The target is the L-fucose operon activator of Escherichia coli.

Target sequence: MKAARQQAIVDLLLNHTSLTTEALSEQLKVSKETIRRDLNELQTQGKILRNHGRAKYIHRQNQDSGDPFHIRLKSHYAHKADIAREALAWIEEGMVIALDASSTCWYLARQLPDINIQVFTNSHPICHELGKRERIQLISSGGTLERKYGCYVNPSLISQLKSLEIDLFIFSCEGIDSSGALWDSNAINADYKSMLLKRAAQSLLLIDKSKFNRSGEARIGHLDEVTHIISDERQVATSLVTA

Starting minibinder: MKEEFEEIRKKLDTASFKELRELHKKAMRIYDENPEELRKEYKELRKEIREAFKKLHKEEKKAAKKS

Modelled complex:
């Protein structure tokens, strides 16, 4: 009973950005005191975070600002590879594209044909992958390597982007909440993506359904700023964009 | 500067994909010269350019289905 109830709490929080004690009490039909006790135990176990009467599930990123790149690479990899393959249809010779440091964009980079395009990225793993190509012009953001996320931080990023005229920004995120806000696990990645959304002619969000109705630690922007979405869930735009 | 945004705006409905990319690049260069002055106008033009891209992609999908 207690273990099953606590698992039900975790499942509800996985499917929602956050819930109040009152909402959990109503949905599970148990007292607020019982919910508070369960939430205290789950928080002590490091599975959830409580703030101002709300609870949300802690993904690994909340214990340390987010999961390292090598862990994210293994999570849902089949869906990421399929979404990335679909994104190839958006890439044409002569384009300047930008990629973020997401594992989904890493799967895209592995699938890119060696054609005449320019690729800008802050991702160390993508730079390694595309460094093998001869026709692709790889443009690293450079700067200090943030090893946990596998990305570079360059204080001159805005100056670099002024000299590049990005045709298509391809990226992923940690969550899209019910209001259409886009979230990341950390400010470093969120700031990069926010800046690219403002400068690229088009943007293409690659996202799997595990990210729906979730928030994160840092806001990237809003779904209205995104040109197109590719997902393993065909009704994402209908469900989320109506706000 | 704002006058140049209006000239870009006039071309959006008839632009090809390549032309839309060039129009966006032009808008961005103009914005970069006076970003504080042009922030609101650029944000609106960006939205219009984004919608023009979406419209062309829909038209491309319709043409592909006919063939």
């Amino acid at each position: 009973m207690k273990a099953a109830r606590q698992q039900a709490i975790v499942d509800l929080l996985l499917n929602h950005t956050s819930l109040t004690t009152e909402a959990l009490s109503e949905q599970l039909k148990v007292s607020k005191e019982t919910i508070r006790r369960d939430l205290n135990e789950l928080q002590t176990q490091g599975k959830i975070l409580r703030n101002h009467g709300r609870a949300k599930y802690i993904h690994r990123q909340n214990q340390d600002s987010g999961d390292p790149f090598h862990i994210r690479l293994k999570s849902h990899y089949a869906h990421k590879a399929d979404i990335a393959r679909e994104a190839l249809a958006w890439i044409e010779e002569g384009m300047v594209i930008a990629l973020d440091a997401s594992s989904t964009c890493w799967y895209l980079a592995r699938q890119l044909p060696d054609i005449n395009i320019q690729v800008f990225t802050n991702s160390h793993p993508i730079c390694h992958e595309l460094g093998k190509r001869e026709r692709i012009q790889l443009i690293s953001s450079g700067g200090t390597l943030e090893r946990k996320y596998g990305c570079y931080v360059n204080p001159s990023l805005i100056s670099q982007l002024k000299s590049l005229e990005i045709d298509l920004f391809i990226f992923s995120c940690e969550g899209i909440d019910s209001s259409g806000a886009l979230w990341d696990s950390n400010a470093i990645n969120a700031d990069y993506k926010s800046m690219l959304l403002k400068r690229a002619a088009q943007s293409l969000l690659l996202i799997d359904k595990s990210k729906f109705n979730r928030s994160g630690e840092a806001r990237i922007g809003h779904l209205d700023e995104v040109t197109h979405i590719i997902s393993d869930e065909r009704q994402v735009a209908t469900s989320l964009v109506t706000a | 500067m704002k006058e140049e945004f209006e000239e870009i705006r006039k071309k959006l409905d008839t632009a090809s994909f390549k032309e839309l990319r060039e129009l966006h690049k032009k808008a961005m260069r103009i914005y970069d010269e006076n970003p504080e002055e042009l922030r609101k106008e650029y944000k609106e033009l960006r939205k219009e350019i984004r919608e023009a891209f979406k419209k062309l992609h829909k038209e491309e999908k319709k043409a592909a289905k006919k063939s």

All structures are computed rather than measured, as is each verdict on whether a swap helps, harms or maintains binding.

## Variant 1

By the model, R21N/Y42Q/R46I is less likely to bind than the start, which remains the working design. The binder's R46, on helix 3, hydrogen-bonds to the backbone of target L197, K198 and A200, which an isoleucine side chain cannot do. Binder N21 trades a salt bridge to target D167 for a hydrogen bond, and Q42 loses a faint contact with target K198. The binder shifts, and its R50 leaves target D224 and E225 for the vacated backbone of L197 and K198.

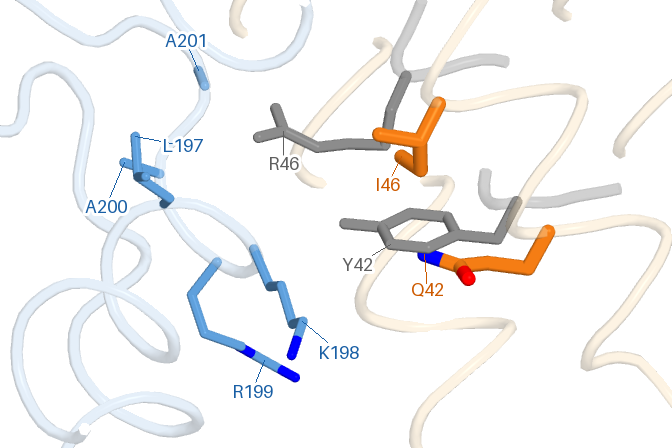
R46I and Y42Q near target L197 to A201, with old side chains gray, new ones orange and target residues blue. These views use one predicted model apiece and draw its polar contacts as dashes; a bond that most other predictions lack is treated as absent in the text.

## Variant 2

R21Y/H24V/M28W/R29Q makes predicted binding far less likely. These helix 2 swaps remove arginines that pair with target D167 and E165, and a histidine that hydrogen-bonds to the backbone of target R199. The variant cannot be placed reliably, so its new contacts are unknown.

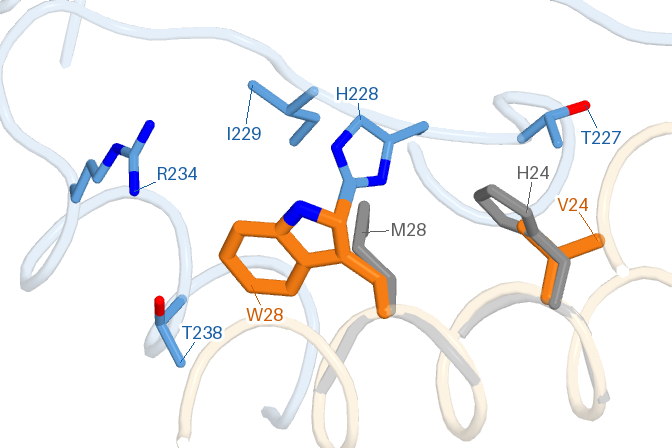
M28W and H24V, with the old binder overlaid on the new pose, near target T227, H228 and I229.

## Variant 3

K26M/K54R/K66R is more likely to bind, by the model, and becomes the working design. Binder K54 only rests against target T227, whereas R54 also hydrogen-bonds to the backbone of V226 and T227. Binder positions 26 and 66 make no lasting contact, so arginine's branched set of donors is a plausible cause, although that swap is not tested alone.

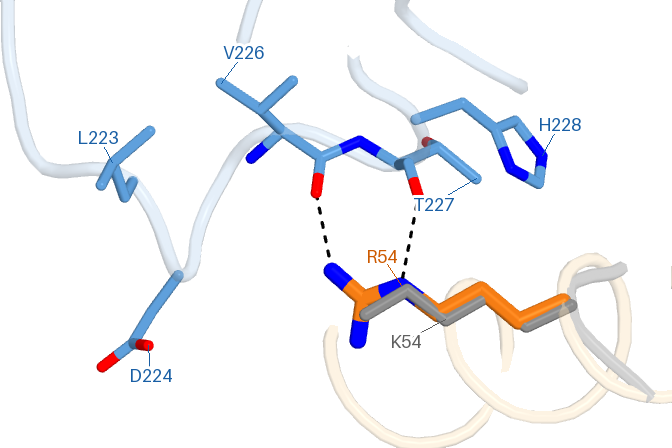
K54R beside target V226, T227 and H228.

## Variant 4

The model finds K25R/E41D/R46H/K65A far less likely to bind. In the working design, binder K25 pairs with target E165 and binder R46 bonds to the backbone of target L197 and A200, while the other two positions make no stable contact. No dependable pose emerges to show which swap matters.

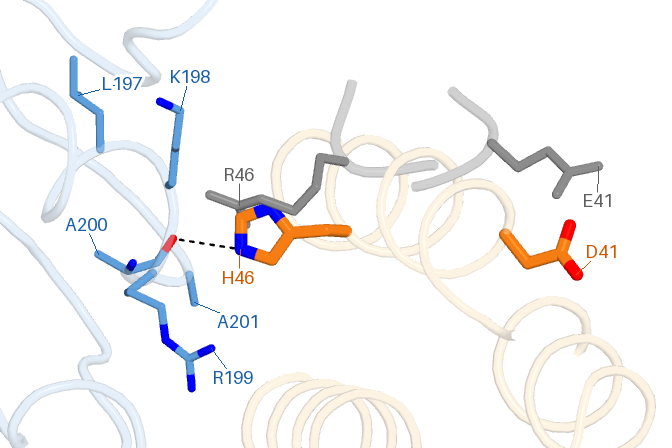
R46H and E41D near target L197 to A201.

## Variant 5

K25R alone is slightly more likely to bind in the model, and is carried forward. Binder R25 keeps the salt bridge to target E165 and adds one to D167, suggesting that its broad guanidinium group spans the two acids better than lysine does. Binder H24 and M28 also regain packing, lost in variant 3, against target A200 and E165 respectively.

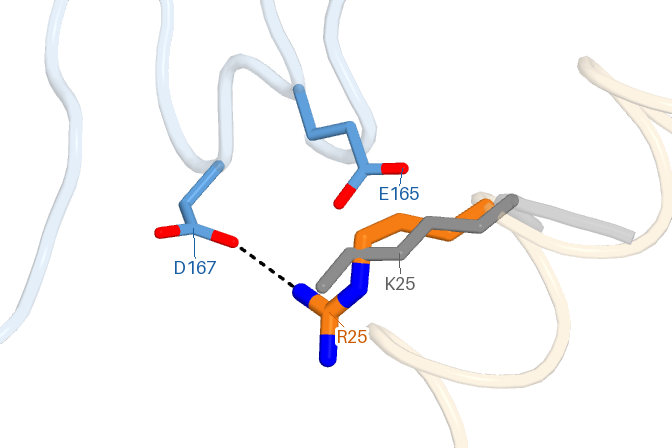
K25R with target E165 and D167.

## Variant 6

With R25N/R46V/F53H/R54N, the computed likelihood of binding falls sharply. The binder gives up three arginines that supply salt bridges or backbone hydrogen bonds, along with the phenyl ring lying against target A201 and Q202. Their combined loss may be why no trustworthy pose is found.

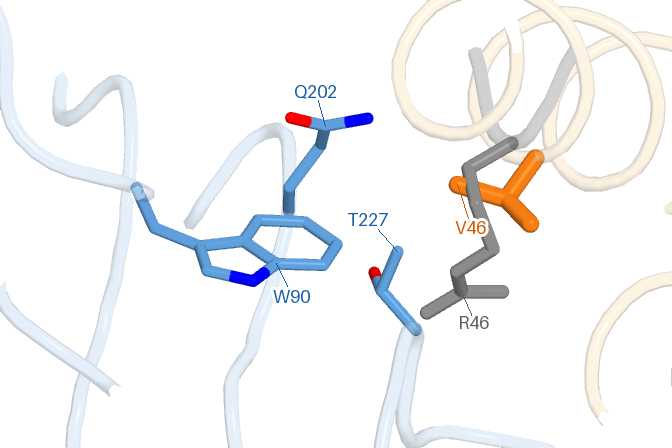
R46V, with the old binder overlaid on the new pose, near target W90, Q202 and T227.

## Variant 7

R21K/H24I/M28E/R50Q is predicted to be far less likely to bind. Binder M28 lies against target E165 and R199, so a glutamate there could be repelled by E165. The side chains that bond to the backbone of target R199 and D224 are also replaced. The variant's placement is uncertain, leaving these explanations tentative.

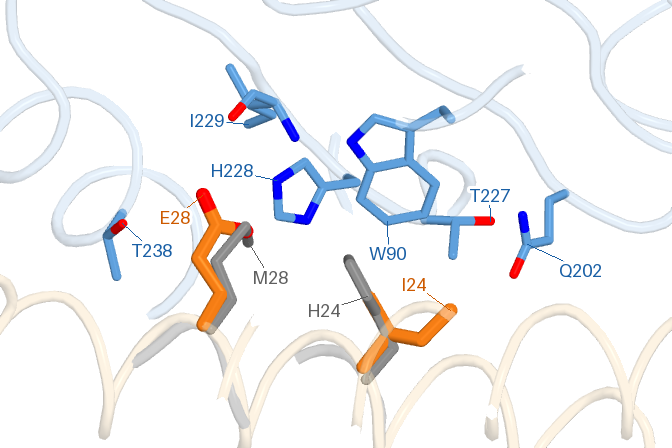
H24I and M28E, with the old binder overlaid on the new pose, near target W90, Q202 and H228.

## Variant 8

On its own, R46H leaves the binder far less likely to bind, by the model. Arginine's hydrogen bonds to the backbone of target L197 and A200 are removed, and no convincing pose results. In this sequence background, the shorter histidine apparently cannot stand in for it.

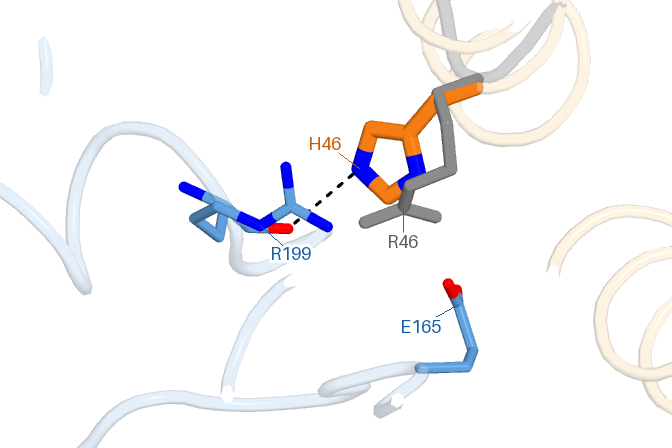
R46H, with the old binder overlaid on the new pose, near target E165 and R199.

## Variant 9

F17G/K40E/R46H/L56V raises the modelled likelihood of binding, and all four swaps enter the working design. Binder H46 hydrogen-bonds to the backbone of target A200 and A201, and binder Y42 to that of K198. Binder R21 gains a salt bridge to target E92 and packing against M95, while binder H24 loses its bond to target R199 and M28 its contact with target E165.

Since R46H alone is harmful, its effect evidently depends on one or more of the accompanying swaps. None of them touches the target steadily. They may alter how the helices sit, but the contacts do not establish this.

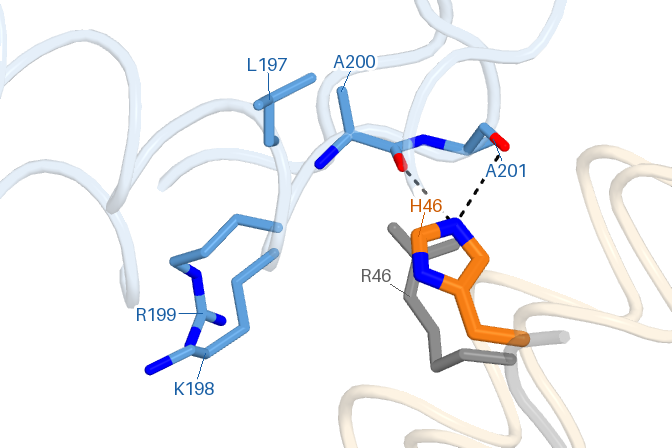
R46H beside target L197 to A201.

## Variant 10

Binding is far less likely for H24W/R25H/H46I/R50Q, according to the model. Binder I46 loses the bonds to target A200 and A201, and binder H25 forms neither salt bridge, though it hydrogen-bonds to target D167. Binder Q50 bonds to the backbone of target E225 instead of D224. New bonds from binder W24 to the backbone of target R199 and A200 apparently do not compensate.

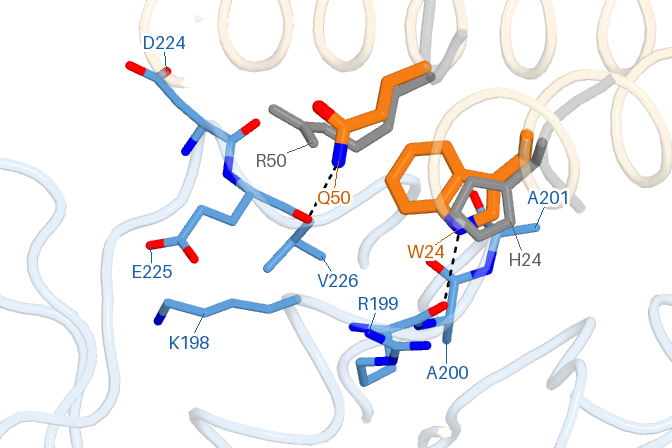
R50Q and H24W among target K198 to A201 and D224 to V226.

## Variant 11

The model rates H24L/R25Y/D32H/H46W much less likely to bind. The swaps remove the charges pairing binder R25 with target E165 and D167, and binder D32 with target R199. They also put a bulky ring at binder position 46. Without a reliable pose, lost charge and crowding cannot be told apart.

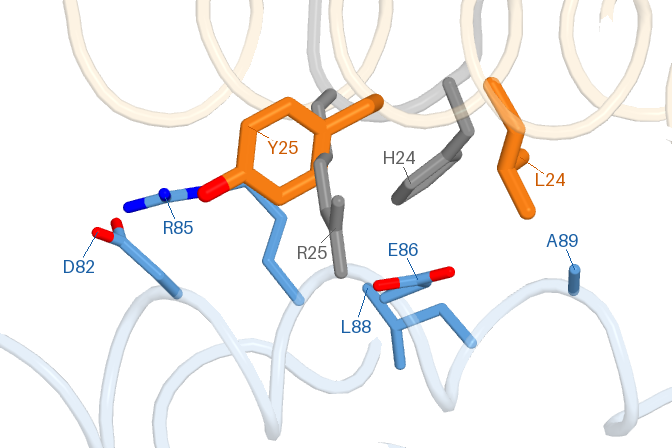
R25Y and H24L, with the old binder overlaid on the new pose, near target D82, R85 and E86.

## Variant 12

M28I/D32W/H57T greatly lowers the predicted chance of binding. Binder M28 and D32 both engage target R199, while binder H57 lies against target W90 and H228. Losing the acid and the ring could loosen two separate patches, although the new arrangement is too uncertain to confirm it.

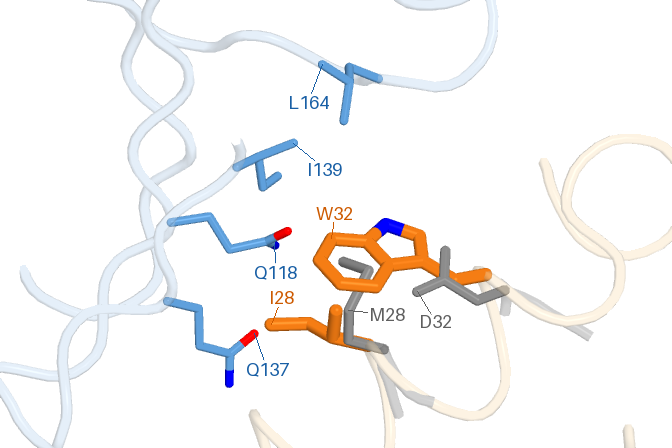
D32W and M28I, with the old binder overlaid on the new pose, near target Q118, Q137, I139 and L164.

## Variant 13

By the model, H46K is about as likely to bind as the working design, which keeps its histidine. Lysine bonds to the same backbone at target A200 and A201, suggesting that hydrogen bonding matters more here than the ring. Binder R21 and R50 lose packing against target M95 and T227 respectively, at little apparent cost.

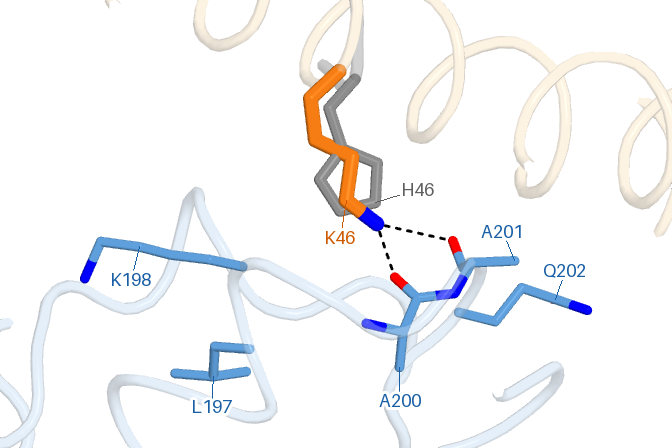
H46K beside target A200, A201 and Q202.

## Variant 14

R29Q leaves the computed likelihood of binding essentially unchanged and is not retained. The binder's salt bridge to target E165 from this position dwindles to a glancing contact. Bridges from binder R21 to target E92 and binder R25 to target D167 also disappear, so not every ion pair seems necessary.

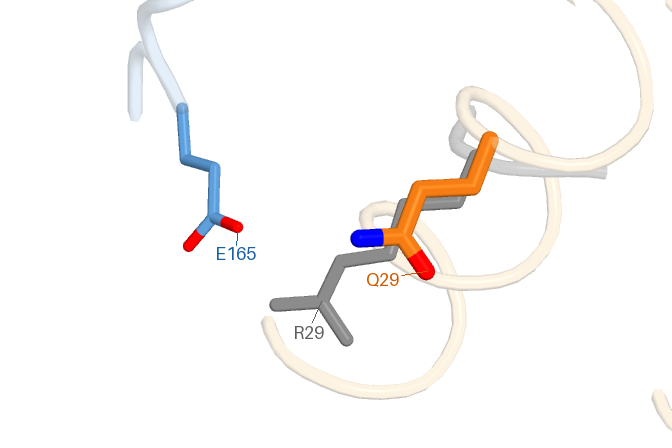
R29Q beside target E165.

## Variant 15

R50H is less likely to bind in the model and is set aside. Histidine still lies against target E225 and T227, but hydrogen-bonds to T227 instead of the D224 backbone, while binder K47 gains a salt bridge to target D224. The losses elsewhere match those tolerated in variant 14, which points to arginine's reach to that backbone as the probable difference.

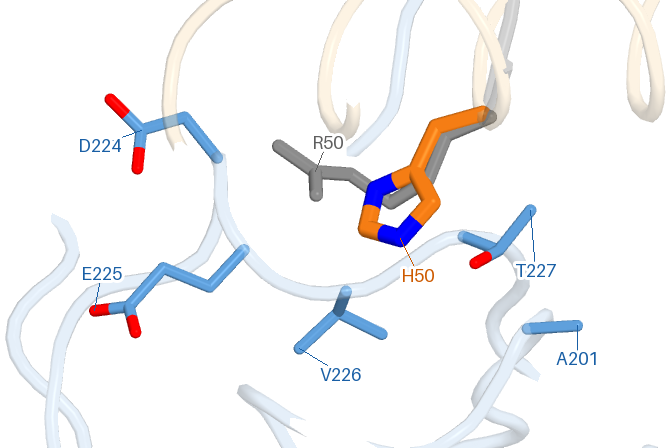
R50H near target D224, E225 and T227.

## What the target wants

The best design is variant 9, which differs from the start by F17G/K25R/K26M/K40E/R46H/K54R/L56V/K66R. By the model it is far more likely to bind, and its interface is confidently predicted.

Final sequence: MKEEFEEIRKKLDTASGKELRELHRMAMRIYDENPEELREEYKELHKEIREAFRKVHKEEKKAAKRS

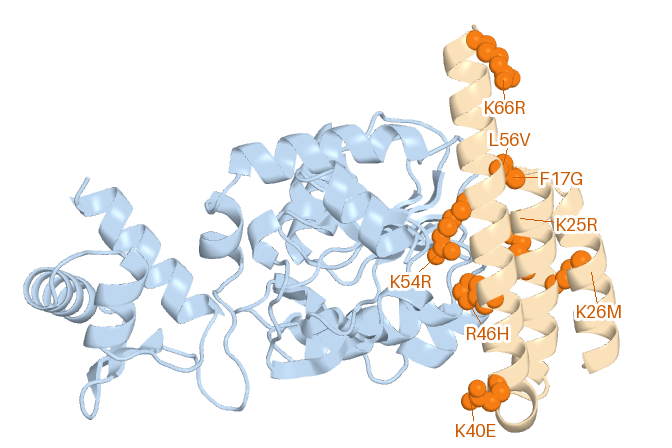
The final complex, with the target pale blue, the binder pale orange and side chains that differ from the start as orange spheres.

The predictions favor a binder whose helix 3 offers hydrogen-bond donors to exposed target backbone. Arginines at binder positions 50 and 54 reach target D224, V226 and T227, while binder Y42 and position 46 serve target K198 to A201. Arginine suits position 46 in the earlier background, and histidine or lysine does so alongside F17G/K40E/L56V. On the same helix, the rings of F53 and H57 cover target A201, Q202, W90 and H228, though neither is tested alone.

On helix 2, the predictions favor arginines at 21 and 25 facing target E92, E165 and D167, with H24 against target A200 and A201, and M28 and an acidic D32 against target R199. Binder position 29 tolerates glutamine. They disfavor histidine at binder position 50 and the replacement of several contact residues at once. Hydrophobic side chains at 46 also look best avoided, although that evidence comes only from combined swaps.